# Redesigning a Minibinder Against the Acetolactate Synthase Small Subunit

The target is the bacterial acetolactate synthase small subunit. Every structure and every binding effect described here came from computation; none was measured in a laboratory.

Target sequence: MTEQATLTPQQIIRRKSAGEPVGPDEVPTVHRHVITVLLENSIGALNRVTNMFSARGFNLESVSVGPTDRERVSRLTLVTTGNDRIIGQVLQQLRNLVDTLVVDDVTNGEYVERELCLVKVSYTVESRPALMDIVEIFRGNVINITPETMTFEVTGPTSKINAFIGMMKPHGINELARSGRVAMRRHLAFEG

Starting binder sequence: SKMLLLQLILMILAEKMKKYGADEALAIPERHKDYTIIHVYLKAKDGFYYVPLEYPNSEIKDN

Structure prediction before any mutation:
């Protein structure tokens, strides 16, 4: 079996312009990856990583850091897109850090992920029904109301949170708080 | 000197988490033609902080 090399973007454009076929094995596969990293001494570990990465050609959607059930251990969650070779380089570089306890690419497994968002918006008698319709569509909750503002809660994937924020912007967002993405495998985190 | 976007974001998170005493943080890059905004959200004991930071793409190795 002969492995077929993938085409560059210029080669793809040329073929399509000429009406020539492009096979699925000829197009570089770019996937969204969710990578979780358990770090000991999170702030110190983050400072040490600045000189260790050499990988290029990936797009970074978000990076979040938060505590775990273990004191001194934090979870870093990277959401990125790139081809598998580039992502492999990132994974290996992360694993080479002395502060790294676990590096796990959960993308091809079953996992759960959530982000919490709180949004405070100004409202009027005229705008209130539209705000309530948006919250209902996004299956959010009203968690506080004052004479001048309403505060909403929405949970879900980042795309849902971004869309909700976008719908609220024309109404005037007073405050916005996001927890960042938390992801974990649906099954036991350690398979050995 | 120039840095990869991931390196820059990790450095920003370390600095801002220390400055604000935060144990939770989120960074979201927003790439534009000539500049990149790093949206940083921090949760500290005394509150939630939003810190947008703008960098020219010339300072980022992969632009």
């Amino acid at each position: 079996m002969t492995e077929q090399a993938t085409l560059t973007p210029q080669q793809i454009i040329r073929r399509k312009s000429a009406g020539e076929p492009v096979g699925p094995d000829e197009v570089p596969t770019v996937h969204r990856h969710v990578i979780t990293v358990l770090l000991e001494n999170s702030i110190g570990a983050l400072n040490r990583v600045t000189n260790m990465f050499s990988a290029r050609g990936f797009n970074l959607e978000s990076v979040s850091v938060g505590p775990t059930d273990r004191e001194r251990v934090s979870r870093l969650t990277l959401v990125t897109t790139g081809n598998d070779r580039i992502i492999g380089q990132v994974l290996q570089q992360l694993r080479n850090l002395v502060d790294t306890l676990v590096v796990d690419d959960v993308t091809n497994g079953e996992y759960v992920e959530r982000e919490l968002c709180l949004v405070k918006v100004s409202y009027t008698v005229e705008s209130r029904p539209a705000l309530m319709d948006i919250v209902e569509i996004f299956r959010g909750n009203v968690i506080n109301i004052t004479p001048e503002t309403m505060t909403f809660e929405v949970t879900g994937p980042t795309s849902k949170i971004n869309a909700f924020i976008g719908m609220m912007k024309p109404h005037g967002i007073n405050e916005l708080a996001r927890s960042g993405r938390v992801a974990m495998r649906r099954h036991l985190a350690f398979e050995g | 000197s120039k840095m990869l976007l991931l390196q820059l974001i990790l450095m920003i998170l370390a600095e801002k988490m220390k400055k604000y005493g935060a144990d939770e943080a989120l960074a979201i890059p927003e790439r534009h033609k000539d500049y990149t905004i790093i949206h940083v959200y921090l949760k500290a004991k005394d509150g939630f902080y939003y810190v947008p930071l703008e960098y020219p793409n010339s300072e980022i190795k992969d632009n």

## Trial 1: Leu6Ile/Lys18Glu

Both replacements sat on the binder's first helix. Leu6 packed against the target's Phe53, Phe58 and Leu60, while Lys18 only grazed the target's Ile43. The pair was predicted to bind more tightly than the starting design, so Ile6 and Glu18 were both carried forward as the current lead.

Ile6 kept all three of the old contacts and added the target's Leu78. The better fit of this greasy side chain in a greasy pocket may have helped. Glu18 touched Ile43 as lightly as lysine had, so its share is unclear.

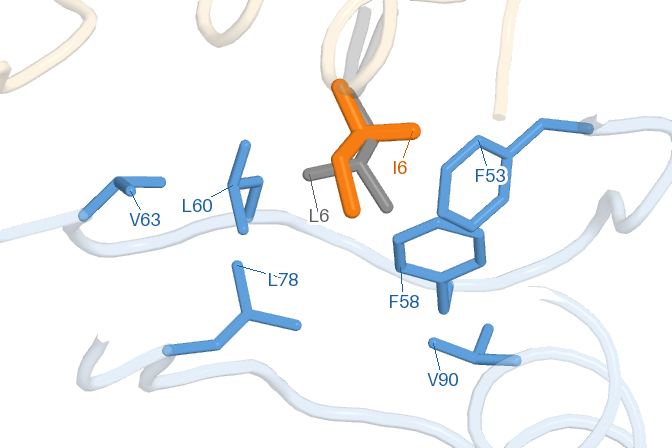
Close-up of Leu6Ile, with the old side chain in gray, the new one in orange and the target's Phe53, Phe58, Leu60, Val63, Leu78 and Val90 in blue. In every panel, a dashed line is a polar contact in that particular model; a bond that most other predictions lack is treated as absent in the text.

## Trial 2: Leu4Thr/Ala14Phe

Leu4, in the loop before the helix, packed on the target's Phe53 and Ser54. Ala14, on the helix, rested on the target's Leu46. With both replaced, the design ranked worse in the computed comparison, and the current lead stood.

Thr4 formed a hydrogen bond to the backbone of Phe53 but no longer packed on that residue's ring. Phe14 reached Leu46 and Val65, while the binder's Leu10 lost its contacts with Leu46 and Val49. Perhaps the bulky ring at position 14 crowded its neighbor, though the trial cannot separate the two replacements.

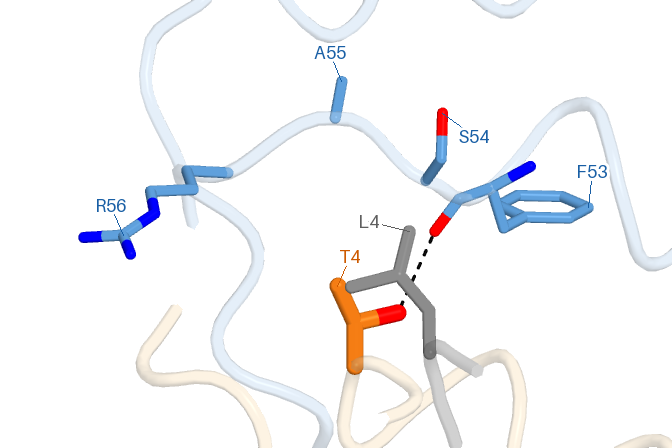
Close-up of Leu4Thr beside the target's Phe53, Ser54, Ala55 and Arg56.

## Trial 3: Leu5Phe/Leu10Met

Leu5 packed on the target's Leu60. Leu10, further along the helix, was buried among the target's Leu46, Val49, Phe53 and Leu76. This double replacement was predicted to weaken binding relative to the current lead, which was kept.

Phe5 still met Leu60. Met10 held Leu46 and Val49 and picked up Val63, but gave up Phe53 and Leu76. Methionine is greasy too, yet more flexible than leucine, and may have filled the pocket less well. Contacts made by the binder's Leu4, Ile6 and Gln7 also thinned.

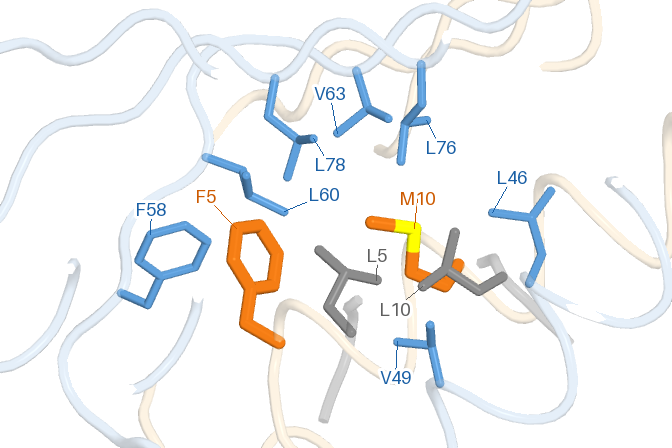
Close-up of Leu5Phe and Leu10Met with the target's Leu46, Val49, Phe58, Leu60, Val63, Leu76 and Leu78.

## Trial 4: Ala14Ile/Pro29Ser

Ala14 again faced the target's Leu46. Pro29, on the binder's first strand, lay at the fringe of the target's Leu60 and Glu61. The pair was predicted to bind far more weakly than the current lead and was dropped.

The model gave no dependable placement for this variant, so its new contacts cannot be read. One possibility is that isoleucine was too large for the space alanine had occupied, but Pro29Ser may be equally to blame.

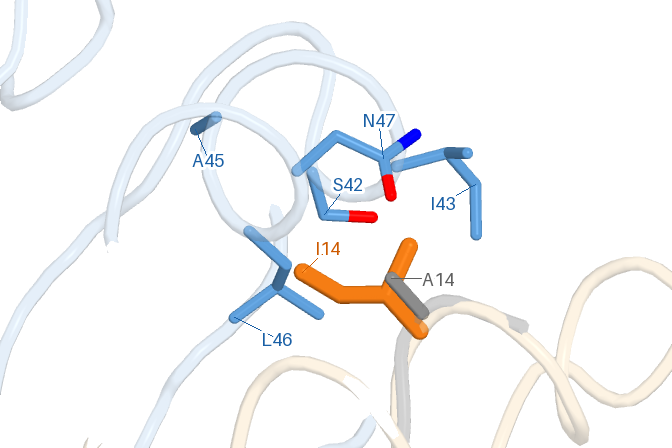
Close-up of Ala14Ile, laid onto the earlier design's pose, with the target's Ser42, Ile43, Ala45, Leu46 and Asn47.

## Trial 5: Gln7Leu/Pro29Glu/Asp62Trp

Gln7, on the helix, packed on the target's Thr50 and Phe53, and its side chain formed hydrogen bonds to the backbone of both. Pro29 lightly touched Leu60 and Glu61, and Asp62, near the binder's end, lay close to the target's Arg56. The triple replacement ranked far worse by prediction, leaving the current lead in place.

Again, the modelled position was too uncertain to interpret. Leucine's side chain cannot form hydrogen bonds, so the loss of those at position 7 is a plausible cause, but three replacements came together.

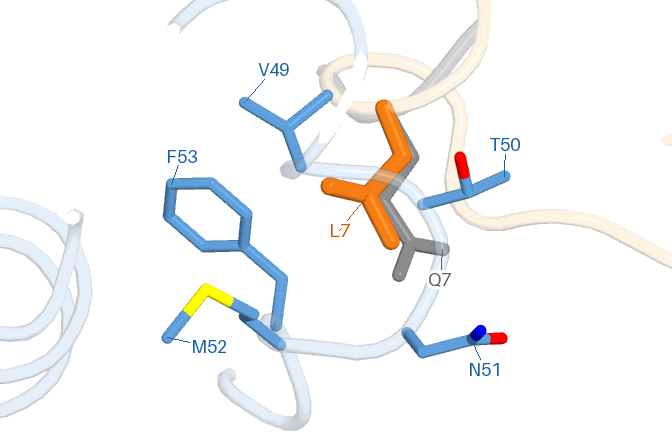
Close-up of Gln7Leu, laid onto the earlier design's pose, with the target's Val49, Thr50, Asn51, Met52 and Phe53.

## Trial 6: Ile6Val/Lys61Arg

Ile6 packed on the target's Phe53, Phe58, Leu60 and Leu78. Lys61, in the binder's closing loop, sat near the target's Arg56, where two positive charges faced each other. The replacements were predicted to give weaker binding, and the current lead was retained.

Val6 kept its hold on Phe53, Phe58 and Leu60 but lost Leu78, as might be expected of a smaller side chain. Arg61 had no lasting contact, and the binder's Leu5 came away from Leu60.

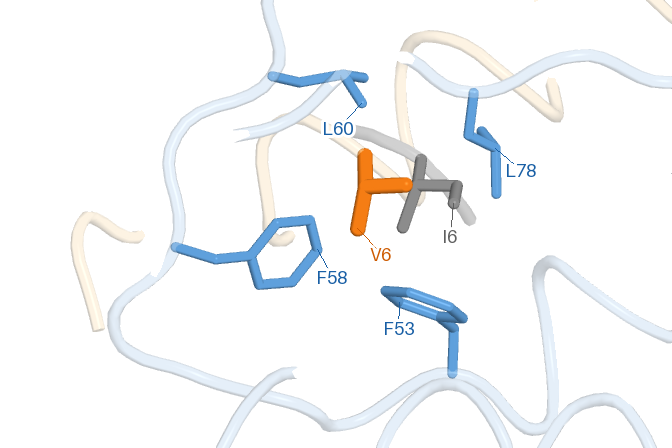
Close-up of Ile6Val with the target's Phe53, Phe58, Leu60 and Leu78.

## Trial 7: Leu10Met/Leu13Phe/Pro29Asp

Leu10 filled the space between the target's Leu46, Val49, Phe53 and Leu76. One helical turn on, Leu13 packed on Val63, and Pro29 lightly touched Leu60 and Glu61. Together, the three replacements were predicted to weaken binding greatly, so none entered the current lead.

No trustworthy arrangement emerged from the model. Asp29 would have brought a negative charge near the target's own negative Glu61, which may have hurt, but the two core replacements are also suspects.

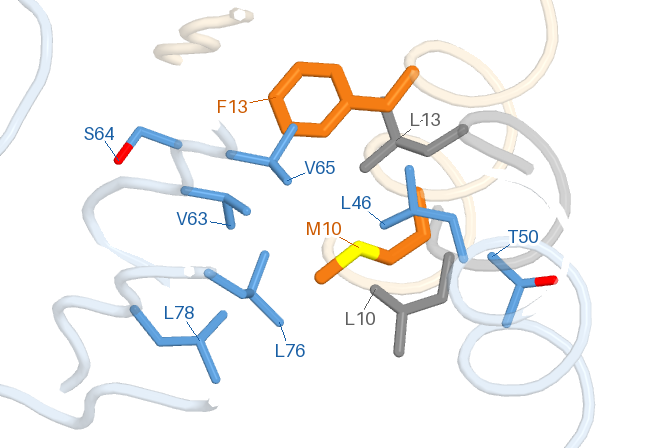
Close-up of Leu10Met and Leu13Phe with the target's Leu46, Thr50, Val63, Ser64, Val65, Leu76 and Leu78.

## Trial 8: Leu4His/Leu5Met/Ala14Val

Leu4 packed on the target's Phe53 and Ser54, Leu5 on Leu60 and Ala14 on Leu46. Replacing all three was predicted to bind much more weakly than the current lead, which remained the reference.

His4 turned to Ser54, Ala55 and Arg56 and lost Phe53. Met5 kept Leu60, and Val14 added Asn47 to Leu46, while Leu10 lost Leu46. Swapping a greasy side chain for a more polar one beside Phe53 may have been costly, but the size of the drop cannot be assigned to one position.

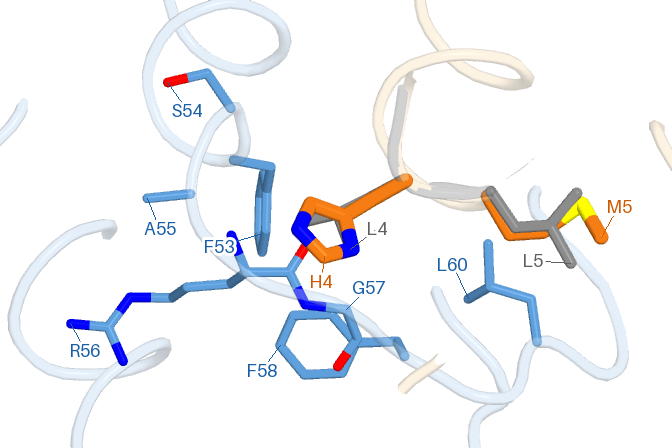
Close-up of Leu4His and Leu5Met, with the old binder laid onto the new pose, beside the target's Phe53, Ser54, Ala55, Arg56, Gly57, Phe58 and Leu60.

## Trial 9: Ala14Asp/Glu24Leu

Ala14 packed on the target's Leu46, and Glu24, on the first strand, lay against the target's Pro67. With these replaced, the design ranked worse in the prediction, and the current lead was unchanged.

Asp14 touched Ile43, Leu46 and Asn47 and formed a hydrogen bond to Asn47. Leu24 kept Pro67 and added Ser179. More contacts thus came with a poorer result; a likely cost was placing a charge beside greasy Ile43 and Leu46.

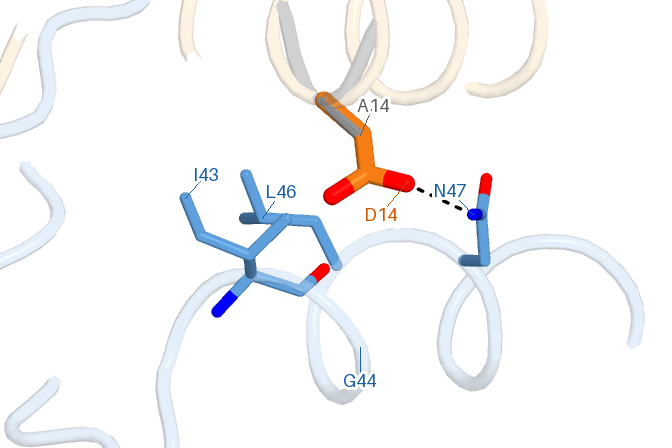
Close-up of Ala14Asp, with the old binder laid onto the new pose, beside the target's Ile43, Gly44, Leu46 and Asn47.

## Trial 10: Asp23Glu/Leu26Arg

Both residues lay on the first strand. Asp23 skirted the target's Val65, Gly66 and Pro67, while Leu26 packed on Ser64 and Ser179. The pair was predicted to bind far more weakly, and the current lead held its place.

The direct contacts hardly changed: Glu23 skirted the same three residues, and Arg26 packed on the same two serines. Only Leu5 lost its touch on Leu60. The contacts therefore do not account for so large a drop, though exchanging a greasy side chain for a charged one at position 26 may have contributed.

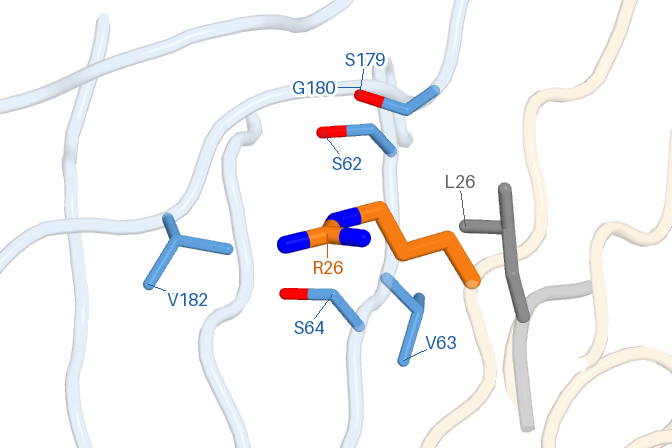
Close-up of Leu26Arg with the target's Ser62, Val63, Ser64, Ser179, Gly180 and Val182.

## Trial 11: His32Asn/Tyr41Phe

Neither His32, in a loop, nor Tyr41, on the second strand, had a lasting contact with the target in the current lead. Even so, the two replacements were predicted to weaken binding by a large margin, and they were discarded.

Asn32 still touched nothing steadily, while Phe41 packed on the target's Leu176 and Ala177. Those added contacts would suggest a gain, so the interface offers no explanation for the loss.

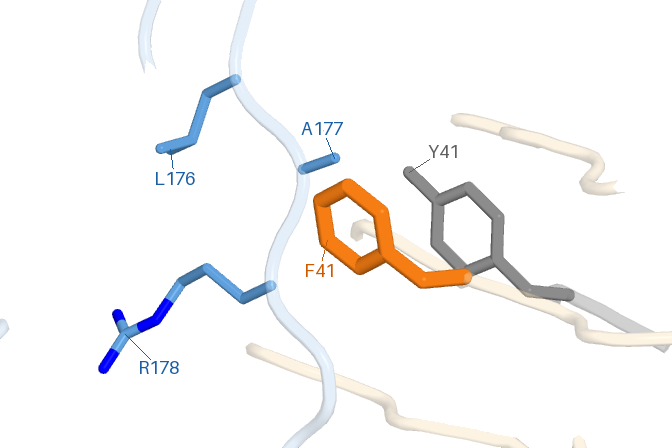
Close-up of Tyr41Phe with the target's Leu176, Ala177 and Arg178.

## Trial 12: Ala14Met/Ala25Ser/Asp62Trp

Ala14 packed on the target's Leu46. Ala25 paired with the target's Val65 through a backbone-to-backbone hydrogen bond, and Asp62 lay near Arg56. The triple replacement ranked far worse by computation, so the current lead went forward as it was.

The predicted pose was too unsure to show what replaced these contacts. The longer side chain of Met14 may have crowded the helix against the target, but nothing here isolates it from the other two.

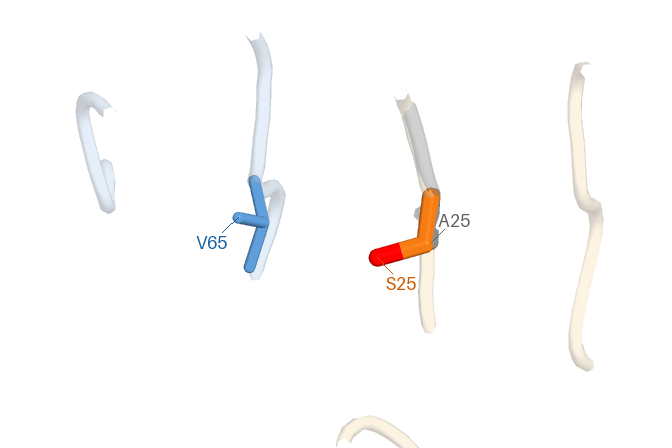
Close-up of Ala25Ser, laid onto the earlier design's pose, with the target's Val65.

## Trial 13: Leu13Met/Glu18Arg

Leu13 packed on the target's Val63, and Glu18 made a faint contact with Ile43. Replacing them was predicted to bind far more weakly than the current lead, which kept both original residues.

Met13 spread over Val63, Ser64 and Val65, and Arg18 lightly touched Ile43 and Asn47. Meanwhile, Leu5 and Ile9 lost Leu60, and Leu10 lost Leu76. The longer methionine may have gained its contacts at its neighbors' expense, though reversing the charge at position 18 could also matter.

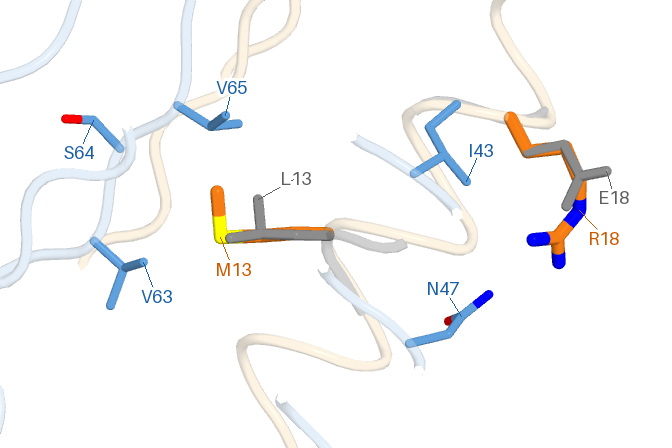
Close-up of Leu13Met and Glu18Arg, with the old binder laid onto the new pose, beside the target's Ile43, Asn47, Val63, Ser64 and Val65.

## Trial 14: Leu5Val/Ala14Glu/Ala25Glu

Leu5 packed on the target's Leu60, Ala14 on Leu46, and Ala25 shared its backbone hydrogen bond with Val65. This trio was predicted to weaken binding severely, and the current lead was kept.

The model could not place the variant reliably. Glu14 would have put a negative charge near greasy Leu46, a plausible penalty, but the separate effects of the three replacements remain unknown.

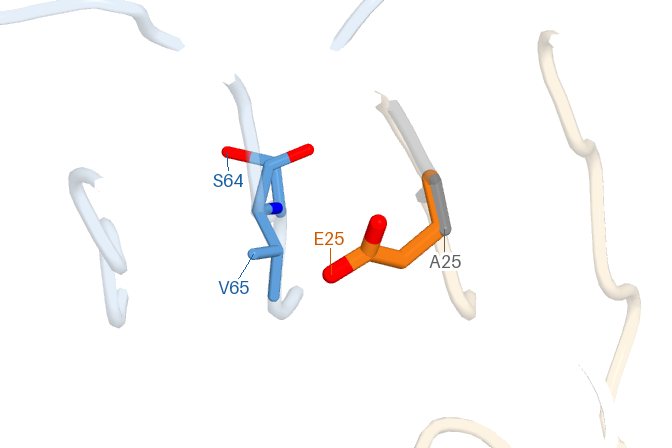
Close-up of Ala25Glu, laid onto the earlier design's pose, with the target's Ser64 and Val65.

## Trial 15: Gln7Ser/Ala14Val

Gln7 packed on the target's Thr50 and Phe53 and hydrogen-bonded to their backbone, while Ala14 packed on Leu46. The new pair was predicted to bind more weakly, leaving the current lead as before.

Ser7 only brushed Thr50 and Phe53, and the hydrogen bonds were gone, probably because serine is too short to reach. Val14 touched Leu46 and Asn47, while Leu10 shifted from Leu46 toward Thr50. Leu5 and Ile9 both lost Leu60.

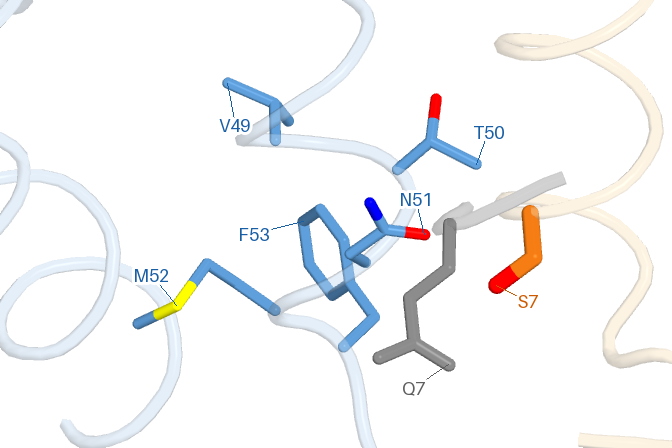
Close-up of Gln7Ser with the target's Val49, Thr50, Asn51, Met52 and Phe53.

## Trial 16: Gln7Glu/Asp23Glu

Gln7 held the same packing and backbone hydrogen bonds as before, and Asp23 skirted the target's Val65, Gly66 and Pro67. This time the design was predicted to bind more tightly. Glu7 and Glu23 joined Ile6 and Glu18 in the current lead.

Glu7 packed on Val49, Thr50 and Phe53, and its side chain formed hydrogen bonds to the backbone of Asn51, Met52 and Phe53. That wider set of polar contacts is the likeliest source of the gain. Glu23 made the same light contacts as aspartate, so its contribution is uncertain.

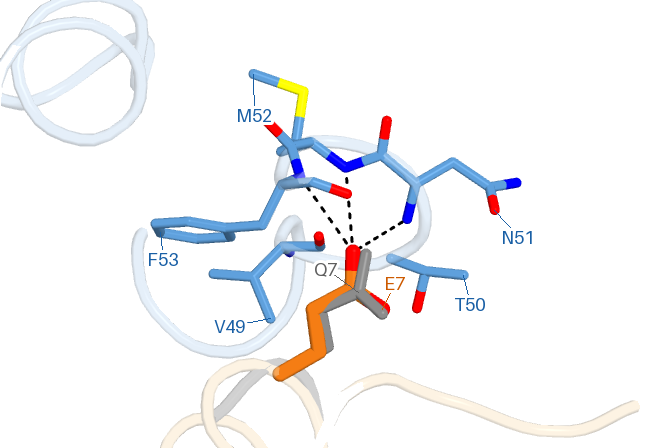
Close-up of Gln7Glu with the target's Val49, Thr50, Asn51, Met52 and Phe53.

## Trial 17: Leu10Ala/Pro29Gln

Leu10 packed on the target's Leu46, Val49, Phe53 and Leu76, and Pro29 now packed on Leu60. The two replacements were predicted to make binding much weaker, and the current lead survived intact.

No reliable pose was available to compare. Alanine is far smaller than leucine and would probably have left a gap among those greasy residues, though the loss of Pro29 may have added to the harm.

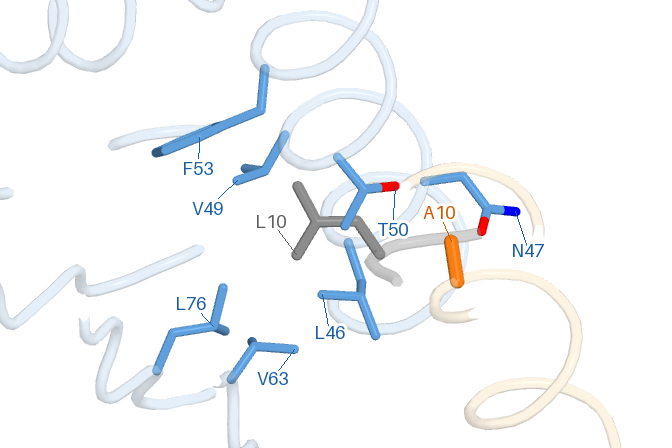
Close-up of Leu10Ala with the target's Leu46, Asn47, Val49, Thr50, Phe53, Val63 and Leu76.

## Trial 18: Glu24Gln/Ile28Tyr/Glu54Arg

Glu24 packed on the target's Pro67. Ile28, also on the first strand, lightly touched Glu61, Ser62 and Arg178, and Glu54, on the third strand, had no steady contact. The triple replacement ranked better by prediction, and all three residues were adopted.

Gln24 moved to Gly66, Tyr28 packed on Ser62, and Arg54 still touched nothing steadily. Elsewhere, the binder's backbone gained hydrogen bonds from Asp62 to Arg56 and from Asn63 to Gly57, while Leu4, Leu10 and Pro29 each lost a contact. Tyrosine's larger surface may have helped, but the gain cannot be divided among the three.

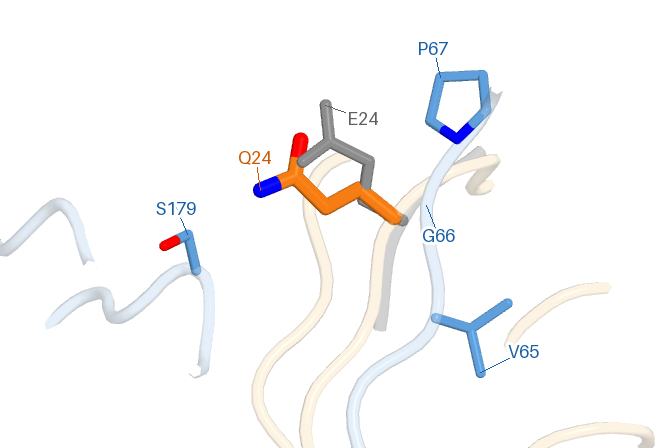
Close-up of Glu24Gln with the target's Val65, Gly66, Pro67 and Ser179.

## The final design

The lead after trial 18 was the best design overall, predicted to bind far more tightly than the starting one. It carried Ile6, Glu7, Glu18, Glu23, Gln24, Tyr28 and Arg54.

Final binder sequence: SKMLLIELILMILAEKMEKYGAEQALAYPERHKDYTIIHVYLKAKDGFYYVPLRYPNSEIKDN

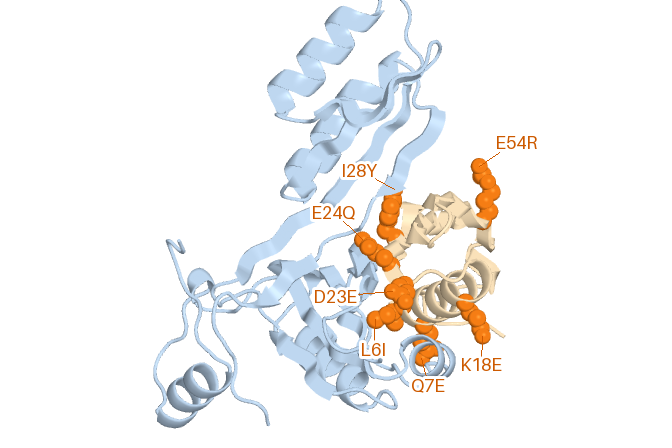
The whole final complex, with the target in pale blue, the binder in pale orange and the side chains that differ from the start shown as orange spheres.

## What this target wants from a binder

The predictions favor a greasy helix face, with Ile6, Ile9, Leu10 and Leu13 set against the target's Phe53, Phe58, Leu60, Val63 and neighboring residues. Isoleucine at position 6 and leucine at 10 and 13 look like the safest choices: valine at 6, methionine or alanine at 10, and phenylalanine or methionine at 13 all appeared in weaker designs, though never alone.

Position 7 favors a side chain long and polar enough to reach the backbone around Asn51 to Phe53. Glutamate appeared in the better design, while leucine and serine appeared in poorer ones. Position 14 seems to want something small: every replacement for alanine, whether greasy or charged, came in a design that lost ground.

On the first strand, the backbone pairing of Ala25 and Ala27 with the target's Val65 and Val63 is worth preserving, as is greasy Leu26. Pro29 is best left alone, since all four of its replacements came in much weaker designs. Tyr28 and Gln24 are promising but were tested only together. Above all, a new contact is not proof of a gain: several variants touched more of the target and were still predicted to bind more weakly.